The target is an isochorismatase-like domain-containing protein from Pseudomonadota.

Target sequence: MMLQKDNSCLMVIDVQARLLPGIHESEKLVAYCDSLVELAQELSIPVFGTEQYPEGVGPTADGLRERVGEGEFTGKTFFSCVDAPQFQDKLKTITQDQVVICGMEAHACVLQSAMSFKAMGKQVFVVADAISARNPKDTEFAIARMREEGIKIITREMVGFEWLRRSDAEGFKLFSKKFLR

Starting minibinder: GRRPRRYPLNPEPFKALYREDPEEFEELVAAATEMLLAHLEAARRRSPERGELAEENLEDFLEEIAEVRAEMERR

The predicted pose of the binder on its target:
Amino acid sequence: MMLQKDNSCLMVIDVQARLLPGIHESEKLVAYCDSLVELAQELSIPVFGTEQYPEGVGPTADGLRERVGEGEFTGKTFFSCVDAPQFQDKLKTITQDQVVICGMEAHACVLQSAMSFKAMGKQVFVVADAISARNPKDTEFAIARMREEGIKIITREMVGFEWLRRSDAEGFKLFSKKFLR
Amino acid sequence: GRRPRRYPLNPEPFKALYREDPEEFEELVAAATEMLLAHLEAARRRSPERGELAEENLEDFLEEIAEVRAEMERR
Repeated sequence: MMLQKDNSCLMVIDVQARLLPGIHESEKLVAYCDSLVELAQELSIPVFGTEQYPEGVGPTADGLRERVGEGEFTGKTFFSCVDAPQFQDKLKTITQDQVVICGMEAHACVLQSAMSFKAMGKQVFVVADAISARNPKDTEFAIARMREEGIKIITREMVGFEWLRRSDAEGFKLFSKKFLR
Repeated sequence: GRRPRRYPLNPEPFKALYREDPEEFEELVAAATEMLLAHLEAARRRSPERGELAEENLEDFLEEIAEVRAEMERR
């Protein structure tokens, strides 16, 4: 099943500034997450952010935090956002069947959140080129495991093409500028 | 002059926890420290520049926690 913009939401998981120096390809990760958020907002697709123990670890990276909305991030100590008490009110508002996931770390909070959303009956799409970890081998094995569990592994461009469907769609100019060039 | 921290800790939640449940305070400080240490080790493997940024992140956190302890122990 392809992504449907009016039945999708976007999860941005734990892209926290203090952790980025240790993350493989962290600049690409942040840029790709940012582009996904920008496109989602252009298409009126709900965006949810999370932060692992932000009181100690600190906030989401500045540009991304500003784009999503500084007050729109949910702090948690569970790795899966679905299991986090602090996320339950927002979880209840997710009526969309399709959950698109980006962020870090691929084998920890991303993996466990993807598994939990799938267990709820959601169609889960993990954006392989918009996730990362400290060790790229962990990303590789997390992707393989998620694929074996029936989680759909896609790319940032696939998300854009499927949400838009047509080159004359509202938002295609933004997509072309931010994703294709 | 002291340089502003990039991601300053909000001390109030930690002060409240110190007073109400000091054992949990220490556990949460240890957990955050371990996360920052793991990322520092990875950052050092990437480059000296990334290692320095991550080291500063850890040092800033530890200094902020030390300030919380010192304040709460005087009160």

All structures here are computed rather than measured, so every effect on binding is a prediction.

The first mutant is Y7P, in a binder loop where the tyrosine lies against target A17 and R18 and hydrogen bonds to R18 through its backbone. It ranks about level with the starting design, which remains the current lead. Proline finds no lasting contact and binder L36 leaves R18, while binder L9 and M35 reach target G58 and L19, respectively, perhaps compensating.

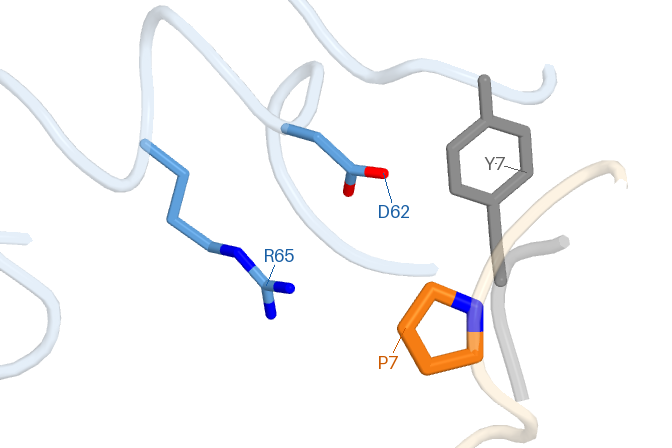
Y7P near target D62 and R65, with the old binder overlaid on the new pose, the old side chain gray, the new one orange and target residues blue. Only one of the repeated predictions is pictured each time, with dashes for its possible hydrogen bonds; a bond that most other predictions lack is treated as absent in the text.

F14Y adds a hydroxyl to a ring in the binder's first helix that rests on target E55 and G56. The result is a predicted loss. The tyrosine hydrogen bonds to both backbones but no longer packs against G56, so the bonds may not repay the lost packing and the cost of desolvating a hydroxyl.

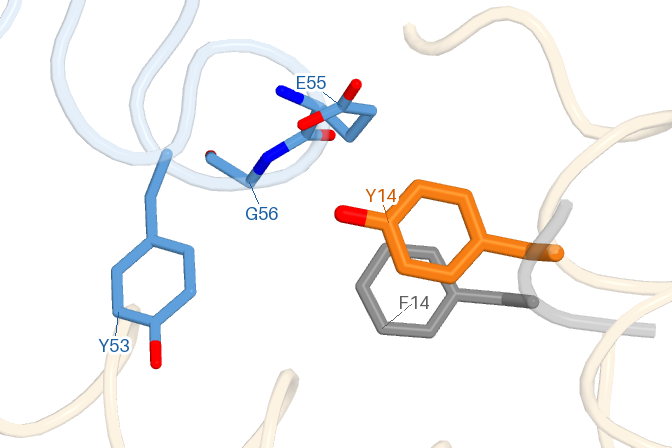
F14Y with target Y53, E55 and G56.

R6P replaces a binder loop arginine that has no persistent contact with the target. The ranking hardly moves. Proline makes no contact either, and any stiffening of the loop apparently counts for little.

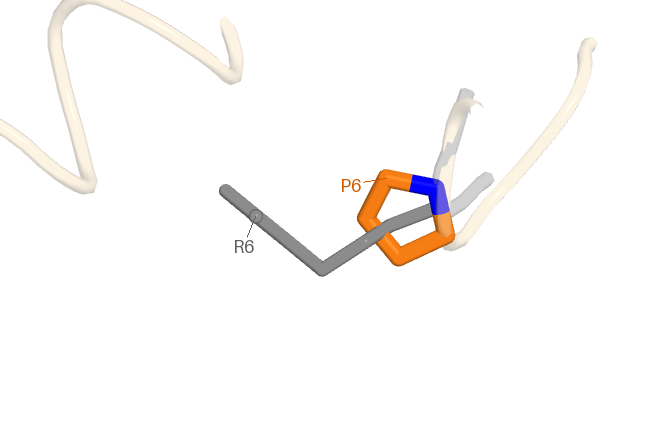
R6P, with no target residue close enough to draw.

In the binder's second helix, L28F enlarges a side chain that leans on target Y53. The modelled interaction is essentially unchanged. Phenylalanine meets the same tyrosine, and a salt bridge appears between binder R50 and target E27, with no evident benefit.

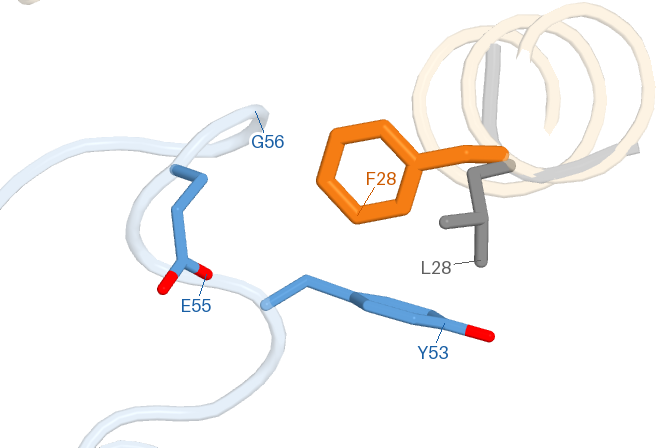
L28F with target Y53, E55 and G56.

Further along that helix, L36Q puts an amide where leucine packs against target R18. This mutant ties with the current lead. Glutamine only grazes target R18, L19, G56 and V57, but new packing of binder F14 on target Y53 and binder M35 on target L19 may offset that.

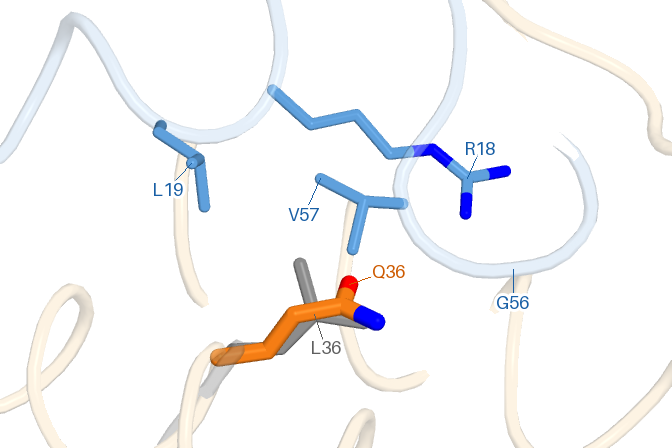
L36Q among target R18, L19, G56 and V57.

A43L lengthens a second-helix alanine that sits against target P21. It ranks far worse. The binder can no longer be placed reliably on the target, which suggests that the helix approaches P21 too closely to accommodate leucine.

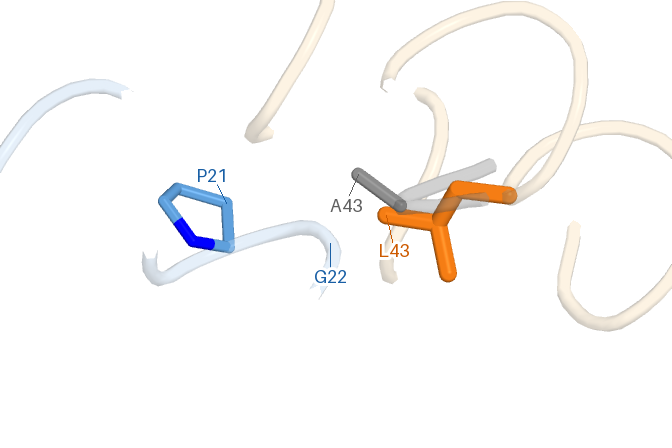
A43L with target P21 and G22.

Y7E puts an acid in place of the loop tyrosine that contacts target A17 and R18. There is no appreciable predicted gain or loss. Glutamate merely brushes target R65, the binder's L9, M35 and L36 contacts shift as they do with Y7P, and binder R50 pairs with target E27. In this background the tyrosine seems dispensable.

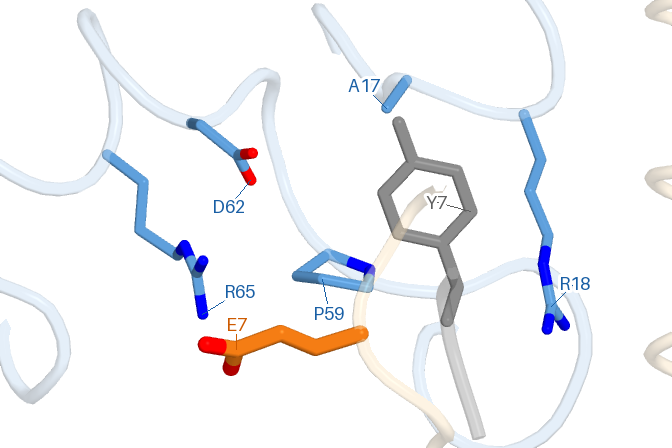
Y7E with target A17, R18, P59, D62 and R65.

With A43F, an aromatic ring extends the methyl group that touches target P21. The predicted loss is large, and no trustworthy binding pose emerges. Rings often stack well on proline, but there is probably no room for one here.

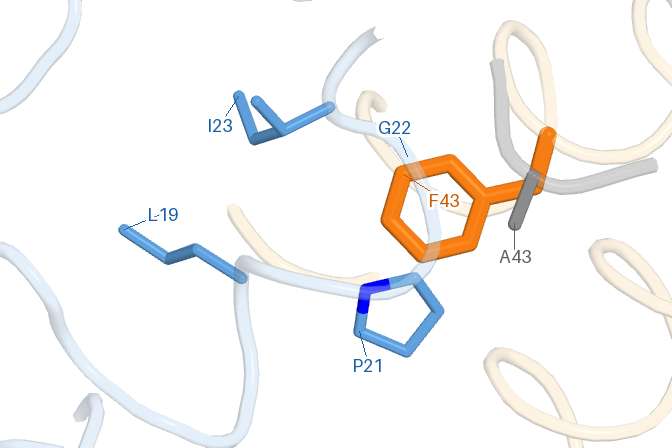
A43F with target L19, P21, G22 and I23.

L28E introduces a charge at the leucine lying on target Y53. It performs much like the current lead in silico. Glutamate keeps the packing and adds a hydrogen bond to Y53. Since leucine, phenylalanine and glutamate all serve, this position is probably partly exposed to solvent.

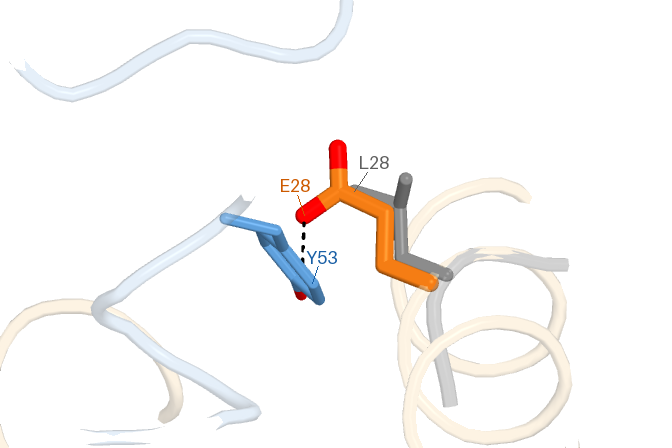
L28E beside target Y53.

In the binder's third helix, N57W replaces an asparagine that touches target R18 and hydrogen bonds to its backbone. The ranking stays about the same. Tryptophan spreads over target A17, R18 and P21, while binder Y7 gains a hydrogen bond to target D62 and binder F14 reaches target Y53. The new contacts plausibly balance the lost bond.

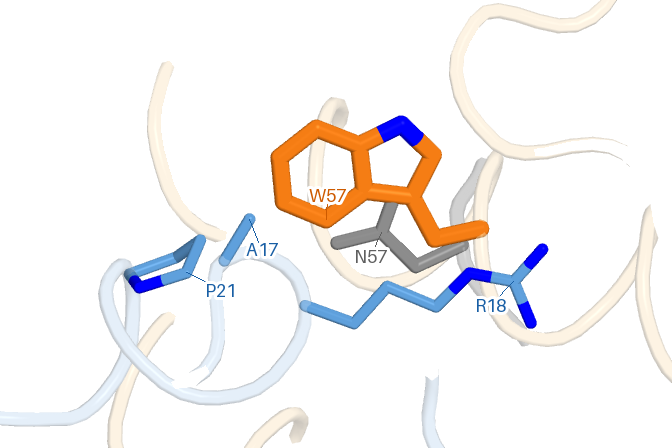
N57W with target A17, R18 and P21.

A32Y places a large ring where a second-helix alanine meets target G56. The modelled interaction gets much weaker. Tyrosine lies on target Y53 and V57 instead, and binder F14 also reaches Y53, but binder Y7 and M35 lose their packing on target R18 and Q52, and binder R46 loses its bond to the target G22 backbone. Such scattered losses suggest that the bulk levers the binder out of position.

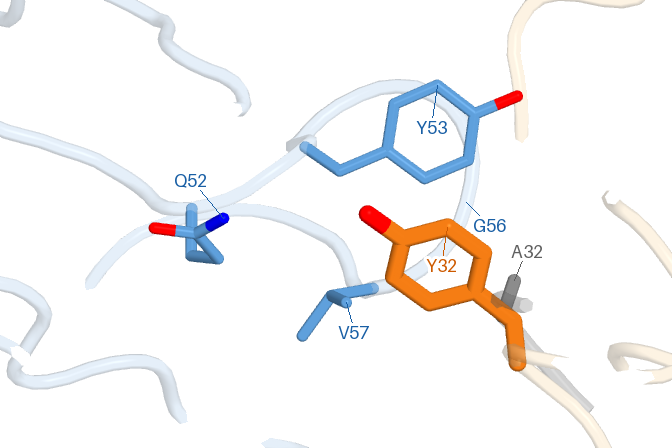
A32Y with target Q52, Y53, G56 and V57.

A54V adds branching to a third-helix alanine in contact with target P21. This mutant underperforms badly in silico. Valine still touches P21 and binder R50 gains a salt bridge to target E27, so the contacts do not explain the drop. Crowding or valine's lower helix propensity could be responsible.

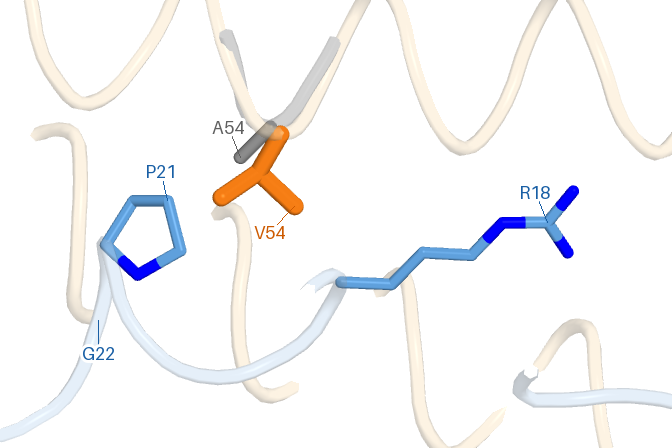
A54V with target R18, P21 and G22.

A43Y swaps the second-helix alanine facing target P21 for tyrosine. It ranks far below the current lead, with no dependable pose to inspect. The hydroxyl presumably does nothing to relieve the crowding inferred for phenylalanine.

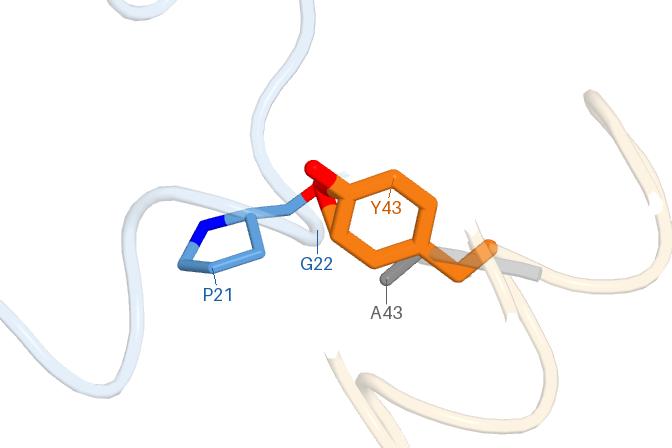
A43Y with target P21 and G22.

E27R reverses the charge of a residue in the binder's second helix that has no stable target contact. It gives a predicted gain and becomes the current lead. Arginine makes no stable contact either, and the only addition is binder F14 against target Y53, also seen in mutants that do not improve. Longer-range attraction to acidic target residues such as E55 is possible, but the contacts leave the cause open.

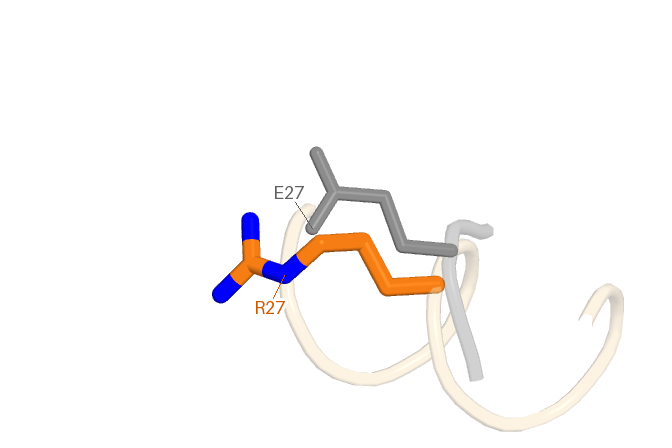
Binder E27R, with no target residue near enough to show.

On that background, L36H replaces the leucine resting against target R18. The modelled interaction gets stronger, and the current lead now carries both mutations. Histidine keeps the packing and hydrogen bonds to R18; binder L9 and P13 settle against target E55, while binder A54 loses contact with target P21. The flat, polar ring probably suits arginine by offering both a surface and an acceptor, a combination that neither leucine nor glutamine achieves here.

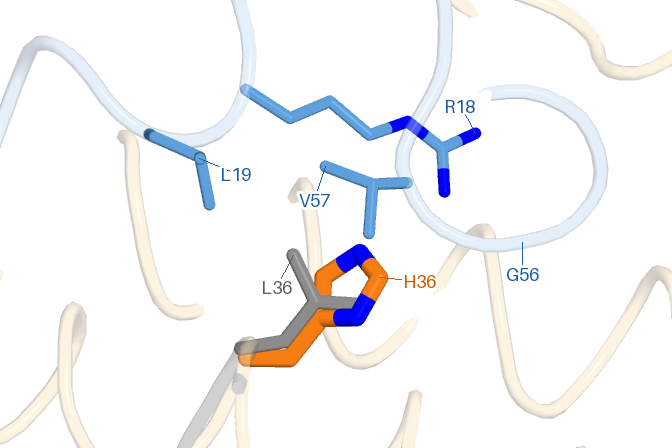
L36H among target R18, L19, G56 and V57.

E64Q neutralizes the third-helix glutamate that forms a salt bridge with target R18. It ranks worse than the current lead. Glutamine disengages, binder H36 stops packing on R18, and binder L9 leaves target E55. Binder D60 takes up a salt bridge to R18 and the binder N57 backbone bonds to it, but these apparently position the arginine less well than E64 does.

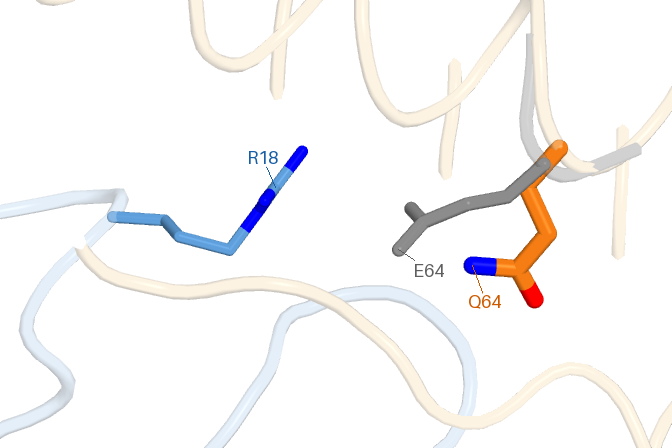
E64Q beside target R18.

Y7P returns, now alongside E27R and L36H, removing the tyrosine that contacts target A17 and R18. Here it produces a predicted loss. Proline keeps a backbone hydrogen bond to R18 and touches target P59, but binder R6 brings its positive charge against R18. Binder H36 redirects its hydrogen bond from R18 to the target G56 backbone, and binder L9 leaves target E55. The formerly neutral mutation probably costs more now because it disturbs contacts that arrive with L36H.

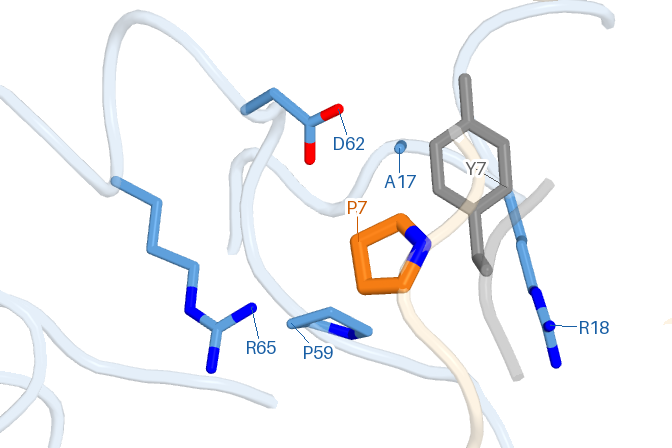
Y7P with target A17, R18, P59, D62 and R65.

A43K puts a flexible, charged side chain in place of the alanine on target P21. The mutant underperforms by a wide margin in silico, and its placement on the target is uncertain. Lysine fares like leucine and the aromatics, pointing to size as the likely common problem.

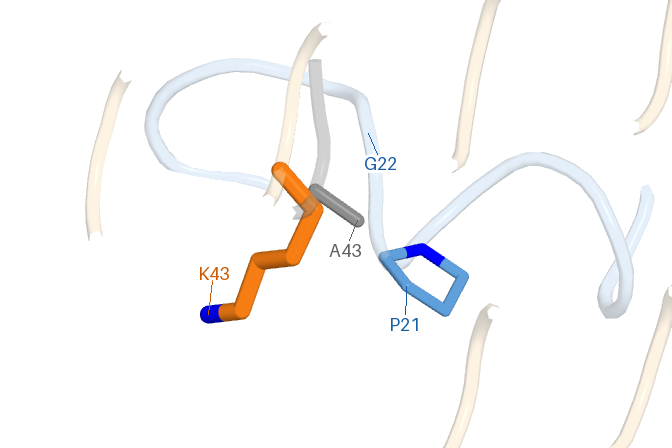
A43K with target P21 and G22.

The best design overall carries E27R and L36H, ranks far better than the start, and has a confidently predicted interface.

Final sequence: GRRPRRYPLNPEPFKALYREDPEEFERLVAAATEMHLAHLEAARRRSPERGELAEENLEDFLEEIAEVRAEMERR

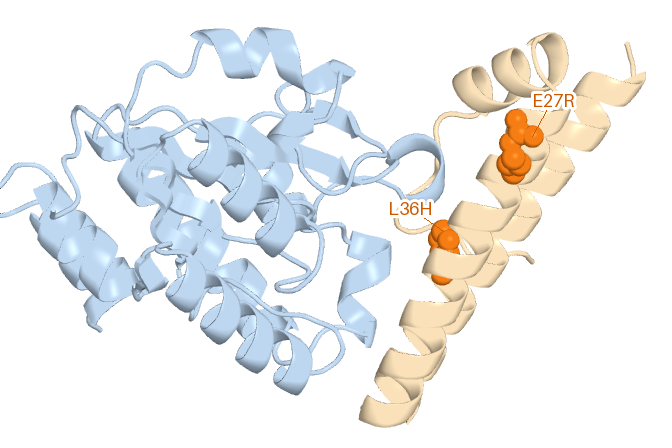
The final complex, with the target pale blue, the binder pale orange and the E27R and L36H side chains as orange spheres.

The predictions favor a binder that surrounds target R18 with complementary partners: an acid at binder position 64, a histidine at 36 that both packs and hydrogen bonds, and N57 holding the arginine's backbone, although tryptophan also serves at 57 in the starting design. Once H36 is present, binder Y7 is preferred to proline. Away from direct contact, arginine is favored over glutamate at binder position 27.

Around target P21 and G56, the models favor alanine at binder positions 32, 43 and 54. Binder F14 does better without a hydroxyl against target E55 and G56, whereas position 28 accepts varied side chains on target Y53. The modelled interface also rests on binder H39, R46 and R50, which hydrogen bond to the target backbone at L19, G22, I23 and R134, and on nonpolar packing by binder L9, P13, M35, A42, L53 and F61, though none of these is tested by mutation.

The changes the predictions disfavor most are added bulk at binder positions 32, 43 and 54, followed by F14Y and disturbances around target R18. An extra hydrogen bond or salt bridge does not by itself bring a predicted gain, and a mutation that is neutral in one background can become a predicted loss in another.